Interface mutations in a nanobody against a putative quinol monooxygenase

The starting design is a 119-residue nanobody that rests its three CDRs and part of its framework on a putative quinol monooxygenase from Microbacteriaceae. All structures and outcomes described here are computed, not measured, and real binding may differ.

Target sequence: MATVGDEVLSVFEFRVSADAVESAPAIVRETLKATRSRPGCLGVEVTVDVDDPAHYVVAERWESLAADDAYRAWRQSPEGVSPLRPILAGPPSLTRAWVREQL

Starting nanobody: QLQLVESGGGLVQPGGSLRLSCEASGFTSVPKFFYWYRQAPGKQRELVAFIYDDDTKDYADSVKGRFTISRDNAKNTVYLQMNSLRPEDTAIYYCVTVASKDGKDEVYWGKGTPVTVSS

The predicted pose of the binder on its target:
């Protein structure tokens, strides 16, 4: 059972190449289907920049830092290879933060 | 040593059909994802079709209803059946996958197979 203050919000940002903007929703959907199934995933919100349809901002909520760490490690394994890499226009970024719901 | 080799391209009349094949070799396990891209002269590459290891698939709007992607894991091969071909389908078609190498995702491209749709 997770305790108050253990939850993590991970903000994953990336840009898709111009030639992939139309196809990206299907590939992102399949990627995040796997993410949502991982132990400790509490939910995923997908947003697209209002000024740039190629720019995705994905917020992932995890029950603990350990769950987030395990997910990241799984993505680095052969079983966790993501279908996103061929359509990325550059390196993605990741910010991980503790959730402080009392604030 | 990981290779993707496309075949099946050629010259076809409008309304005709072609079946492209892509054989993956040098793999220790079957790739999870295959993509077909195409590039027409003077244009940027376009993602045409995508297939997952569970046969989940999707297509660019420009080819939906005309093209079908499929895979045969026993032969380590992915196919693109192209029906009702149009002159605007003229392009070099590339097979693409992604696989983990030394803890990093690496993208692999075939050399391409040319398709010409012309009277």
């Amino acid at each position: 059972m997770a305790t108050v203050g253990d939850e993590v919000l991970s903000v994953f940002e990336f840009r898709v190449s111009a030639d992939a903007v139309e196809s990206a929703p299907a590939i992102v959907r399949e990627t995040l289907k796997a993410t949502r199934s991982r132990p400790g995933c509490l939910g995923v919100e997908v947003t697209v920049d209002v000024d740039d349809p190629a720019h995705y901002v994905v917020a992932e909520r995890w029950e603990s830092l350990a769950a987030d760490d395990a997910y990241r490690a799984w993505r680095q394994s052969p079983e966790g290879v993501s279908p996103l890499r061929p359509i990325l226009a550059g390196p993605p970024s990741l910010t991980r933060a503790w959730v402080r719901e009392q604030l | 040593q990981l290779q993707l080799v496309e075949s099946g391209g050629g010259l076809v009349q409008p309304g005709g059909s072609l079946r492209l094949s892509c054989e993956a070799s040098g793999f220790t396990s079957v790739p999870k994802f295959f993509y077909w891209y195409r590039q027409a002269p003077g244009k940027q590459r376009e993602l045409v079709a995508f297939i997952y290891d569970d046969d989940t698939k999707d297509y660019a709007d420009s080819v939906k209803g005309r093209f079908t992607i499929s895979r045969d894991n026993a032969k380590n091969t992915v196919y693109l059946q192209m029906n009702s071909l149009r002159p605007e389908d003229t392009a070099i078609y590339y097979c693409v996958t992604v696989a983990s190498k030394d803890g990093k995702d690496e993208v692999y491209w075939g050399k391409g197979t040319p398709v010409t749709v012309s009277s």

Numbering is sequential along each chain, not by an antibody scheme. One half of the site is a target loop and its flanks, from Arg75 to Pro86. Here binder Phe33 lies against Val81, Ser82 and Pro83, while binder Lys32 and Tyr35 hydrogen-bond to the backbone of Glu79 and Pro83, respectively. In CDR3, Val98, Asp105 and Val107 together cover target Val81, Arg85 and Pro86.

The other half is helical and spans target Asp19 to Glu30. It meets Phe50, Tyr52, Thr56 and Asp58 of CDR2 and framework Leu47 and Asp61. Each mutant is built on and compared with the template, the best design so far.

For F50D+D54S+T56V+D105Y, the predicted outcome is a large loss of affinity. In the template, binder Phe50 covers target Ile27, Thr56 meets Glu30, Asp105 touches Val81 and Arg85, and Asp54 grazes target Lys33. The mutant cannot be placed reliably, so its contacts are unknown. A carboxylate facing nonpolar Ile27 is a plausible cause, but no mutation is isolated.

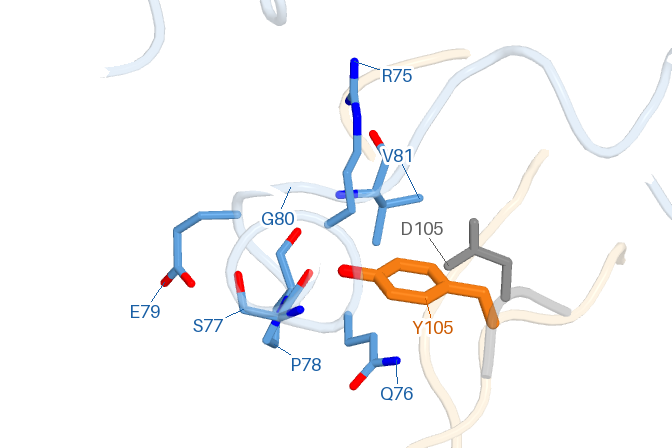
D105Y overlaid on the template pose near target Arg75 to Val81, with the old side chain gray, the new one orange and target residues blue. Throughout, dashed lines are the polar contacts of just the one model drawn; the description keeps to bonds found in a majority of the models.

Benchmarked against the template, K32Y+F33I+Y35I+V98L ranks far lower for predicted binding and has no dependable pose. All four original residues engage the target between Glu79 and Pro86. The isoleucines remove two rings suited to lying against proline, along with the hydroxyl of binder Tyr35, which together may loosen the hold on the loop.

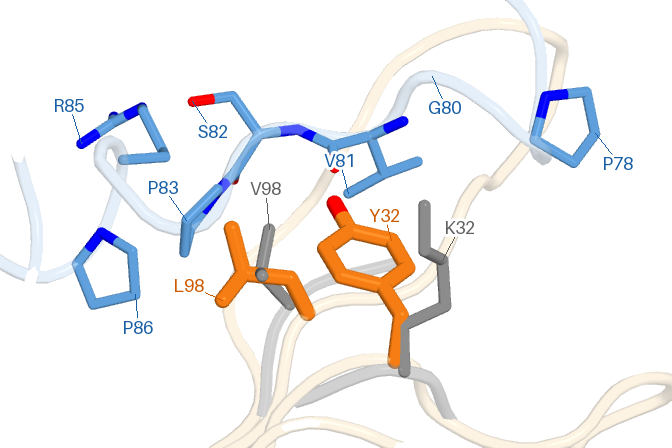
K32Y and V98L overlaid on the template pose, with target residues including Pro78, Val81 and Pro86.

F33L+F50V+S100M+G103V is flagged for a large predicted affinity loss. Binder Ser100 and Gly103 only brush the target around Gln76, whereas Phe33 and Phe50 each support one half of the site. Shrinking both rings could weaken both halves at once, although the mutant's placement is too uncertain to confirm this.

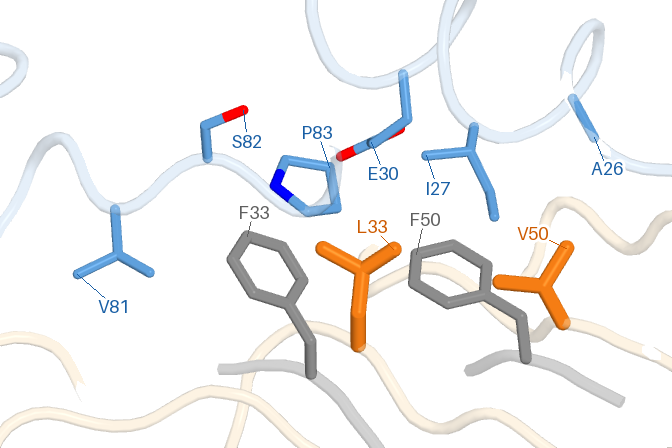
F33L and F50V with target Ala26, Ile27, Glu30 and Val81 to Pro83.

According to the model, F33Y likely has little effect on binding. The ring keeps its contacts with target Val81, Ser82 and Pro83, and the added hydroxyl bonds to the Val81 backbone. Meanwhile binder Asp105 loses its packing against target Arg85, which may offset the new bond. The template is unchanged.

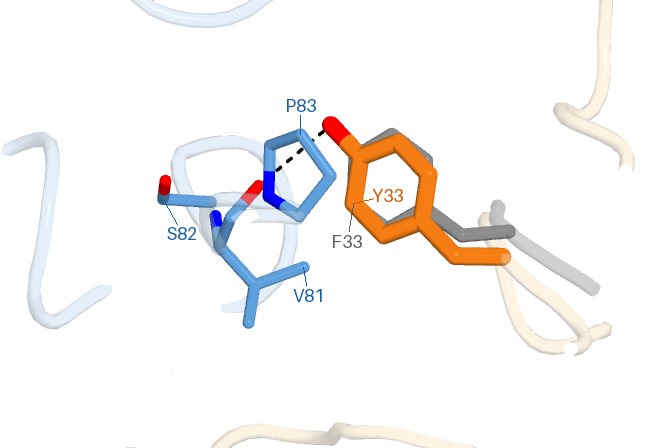
F33Y beside target Val81, Ser82 and Pro83.

With V107Q on the binder, computed affinity falls sharply relative to the template, and no clear binding mode emerges. Valine sits against target Arg85 and Pro86. The proline ring and the hydrocarbon stem of arginine probably suit a compact nonpolar partner better than a flexible amide that is costly to remove from water.

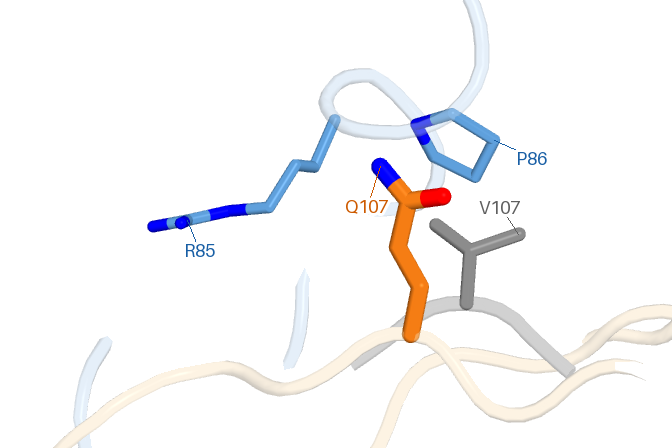
V107Q beside target Arg85 and Pro86.

For D58G, the predicted outcome is a loss of affinity. Binder Asp58 rests on target Ala26, and glycine leaves no side chain to do so. Glycine may also make this edge of CDR2 more flexible, but without a trustworthy pose neither explanation can be checked.

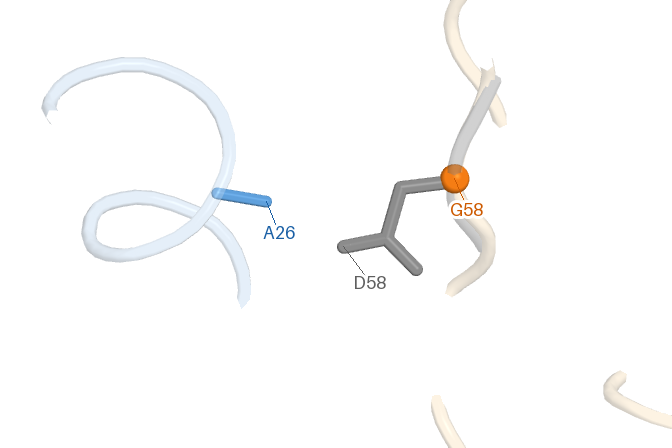
D58G overlaid on the template pose beside target Ala26.

Set against the template, V107I ranks about equally for predicted binding and is not kept. Isoleucine still touches target Arg85 but no longer Pro86, and binder Asp105 stops packing against Arg85. Together with V107Q, this suggests that the position needs nonpolar character and gains nothing from an extra carbon.

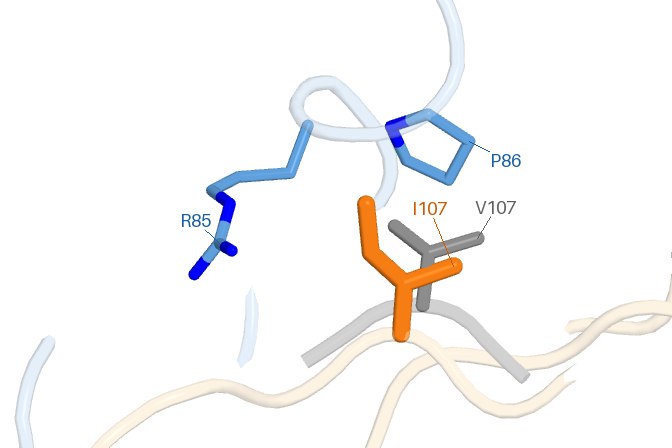
V107I beside target Arg85 and Pro86.

The flag on K32S+F33Y+Y52E+V107L is a steep drop in expected affinity, with no reliable complex to inspect. Binder Tyr52 lies against target Glu30 and Pro83, so glutamate would both remove a ring and bring like charges together. F33Y is tolerated alone, but losing the bond from binder Lys32 to target Glu79, or reshaping position 107, may also contribute.

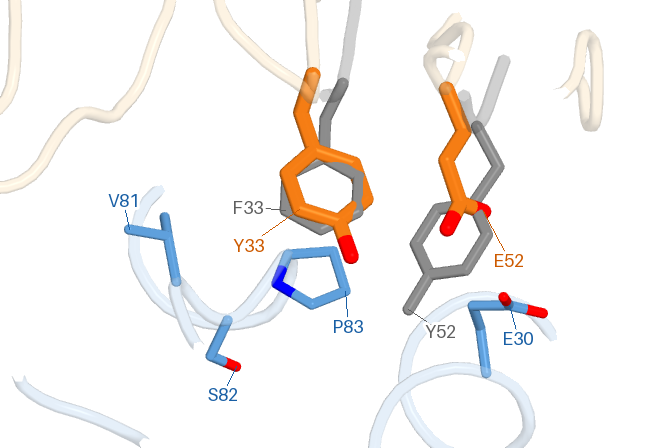
F33Y and Y52E with target Glu30, Val81, Ser82 and Pro83.

The model indicates that A99D likely diminishes binding greatly. Binder Ala99 makes only glancing contact with target Val81 and the mutant's pose is unresolved, so contacts do not explain the size of the effect. A charge here might disturb the conformation of CDR3.

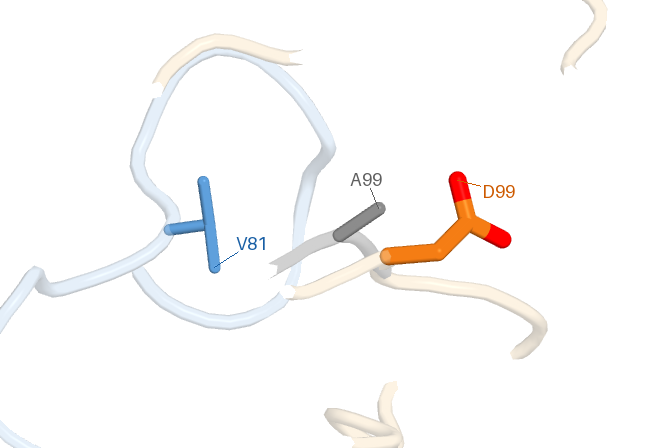
A99D near target Val81.

With Y52F on the binder, predicted affinity rises greatly relative to the template. The ring keeps target Glu30 and Pro83 and now also reaches Ile27. Elsewhere, binder Leu47 gains a backbone hydrogen bond to target Asp19 and binder Phe50 meets Ser23, although Asp105 loses its packing on target Arg85. Removing the hydroxyl probably lets the ring settle between nonpolar Ile27 and Pro83, bridging the two halves of the site. This mutant becomes the template.

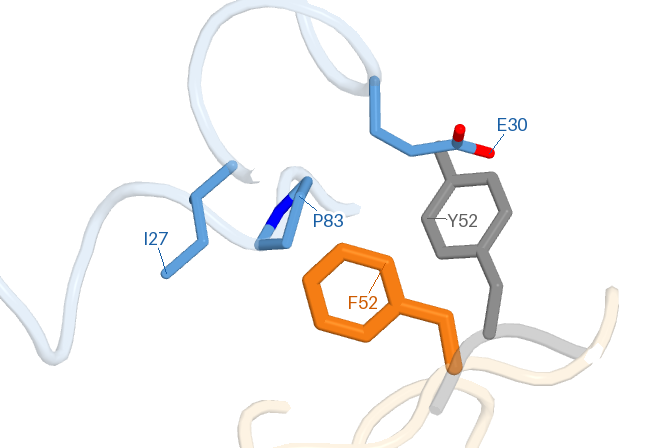
Y52F with target Ile27, Glu30 and Pro83.

For Y35Q+T56I+S100D+G103F, the prediction is a large loss of affinity. Binder Gln35 preserves the bond to the target Pro83 backbone and the contact with Pro86, but not the packing on Pro83. Binder Ile56 closes on target Glu30, Asp100 largely gives up serine's contact with Pro78, and Phe103 finds no lasting partner.

Binder Leu47 and Phe50 shift their contacts along the helix, and the hydrogen bonds from binder Tyr37 to target Pro86 and from Leu47 to Asp19 disappear. The whole interface seems to sit differently, and no single mutation can be blamed.

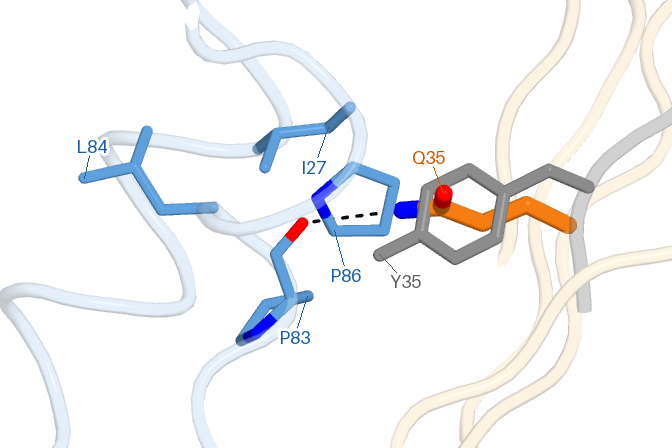
Y35Q with target Ile27, Pro83, Leu84 and Pro86.

Compared with the template, F33Y+D54S+S100N+D105E ranks higher for predicted binding. Binder Tyr33 adds a hydrogen bond to the target Val81 backbone. At binder position 54, serine bonds to target Glu30, where aspartate had placed a like charge. Binder Asn100 trades serine's contact with Pro78 for hydrogen bonds to the backbone of target Arg75, Gln76 and Ser77, and also touches Val81. Binder Glu105, a carbon longer than aspartate, leaves Val81 and forms a salt bridge with target Arg85 while keeping the backbone bond to it.

Each mutation is chemically reasonable, but their shares of the gain cannot be separated here. All four join Y52F in the new template.

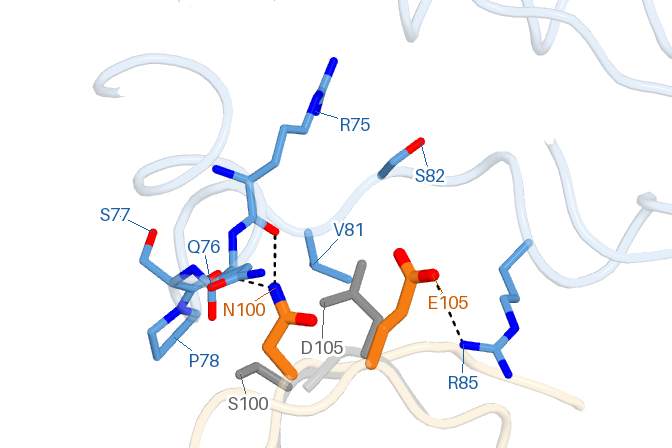
S100N and D105E with target Arg75 to Pro78, Val81, Ser82 and Arg85.

Y33M draws a flag for a predicted loss of affinity. Methionine retains target Pro83 but gives up the packing on Val81 and Ser82 and the hydrogen bond to Val81. Binder Glu105 also loses its backbone bond to target Arg85. Since phenylalanine and tyrosine perform alike in the starting design, the flat ring probably matters more than the hydroxyl.

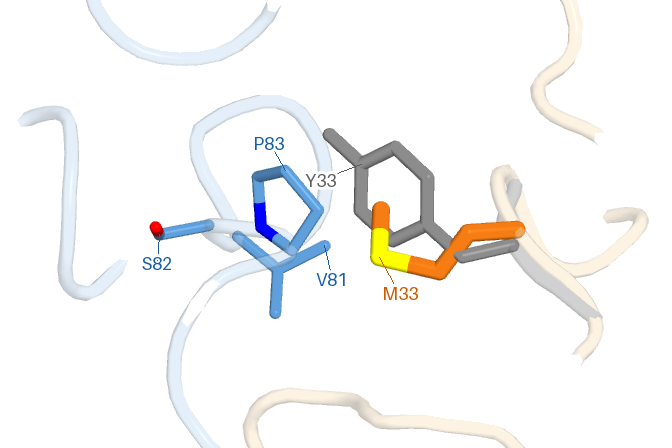
Y33M beside target Val81, Ser82 and Pro83.

By the model's account, G103S likely leaves binding about the same. Glycine and serine both merely skim target Gln76, consistent with a peripheral position that has room for a small side chain. The template keeps glycine.

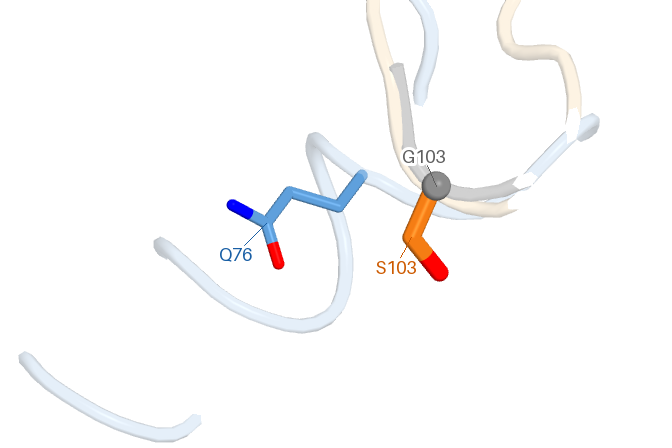
G103S near target Gln76.

With E105Y on the binder, modelled affinity decreases relative to the template. Tyrosine keeps the backbone bond and packing with target Arg85, adds contacts with Arg75 and Val81, and bonds to the Arg75 backbone. It cannot form the salt bridge, however, which suggests that charge pairing is worth more here than broader contact.

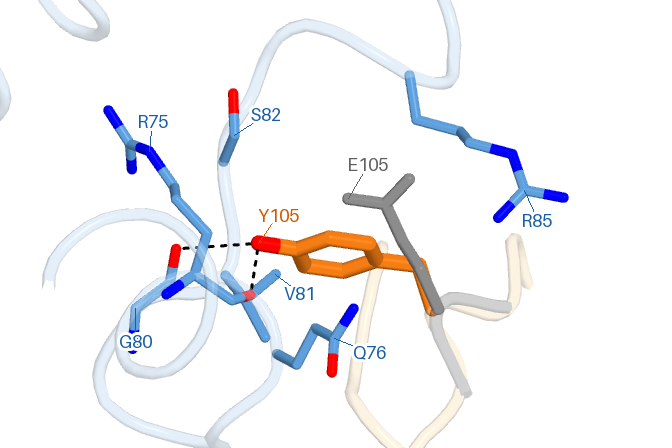
E105Y with target Arg75, Gln76, Gly80 to Ser82 and Arg85.

For S29F+Y33F+S54D+E105D, the predicted outcome is weaker binding. Binder position 29 has no persistent target contact before or after, and the other mutations restore starting residues. Binder Phe33 loses the bond to target Val81, and Asp105 the salt bridge to Arg85. Binder Asp54 pairs with target Lys33 but again sits near the like charge of Glu30. Binder Asn100 remains and gains contact with target Pro78. The reverted positions therefore appear to matter as a group, though an effect of S29F is not excluded.

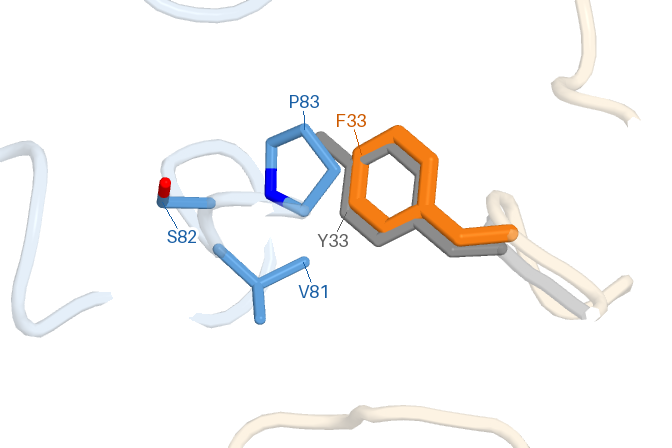
Y33F beside target Val81, Ser82 and Pro83.

The best design overall carries F33Y+Y52F+D54S+S100N+D105E. Its interface is modelled with confidence, and its predicted binding is far better than that of the starting nanobody.

Final nanobody: QLQLVESGGGLVQPGGSLRLSCEASGFTSVPKYFYWYRQAPGKQRELVAFIFDSDTKDYADSVKGRFTISRDNAKNTVYLQMNSLRPEDTAIYYCVTVANKDGKEEVYWGKGTPVTVSS

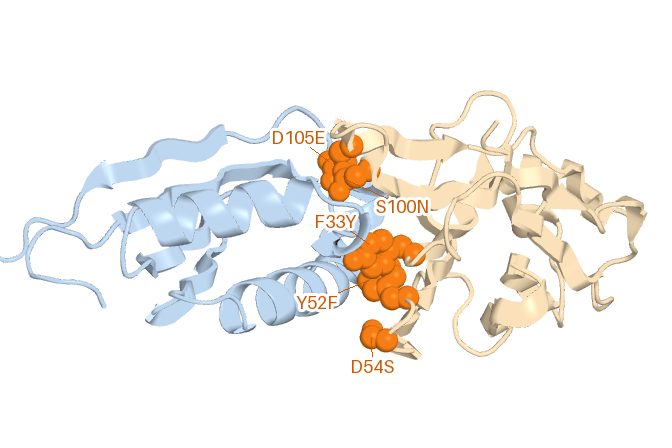
The final complex, with the target pale blue, the binder pale orange and side chains that differ from the start as orange spheres.

Against this target, the predictions favor an aromatic core edged with matched polar groups. The clearest preference is phenylalanine at binder position 52, against target Ile27, Glu30 and Pro83. Binder position 33 does best with an aromatic ring over target Val81 to Pro83, and position 107 with valine or isoleucine beside Arg85. Binder Tyr35, Phe50 and Val98 appear worth keeping, although they are changed only in combinations.

At the edge, the predictions favor binder Glu105 paired with target Arg85. With less direct support, they also favor a small neutral hydrogen-bond donor at binder position 54 facing Glu30, and an amide at position 100 facing the target backbone from Arg75 to Ser77. Changes to avoid in the binder are replacing core rings with nonaromatic side chains, placing acids near target Ile27 or Glu30, and introducing glycine at 58, aspartate at 99 or glutamine at 107. Extra contact from a bulky residue at 105 is not expected to make up for its salt bridge.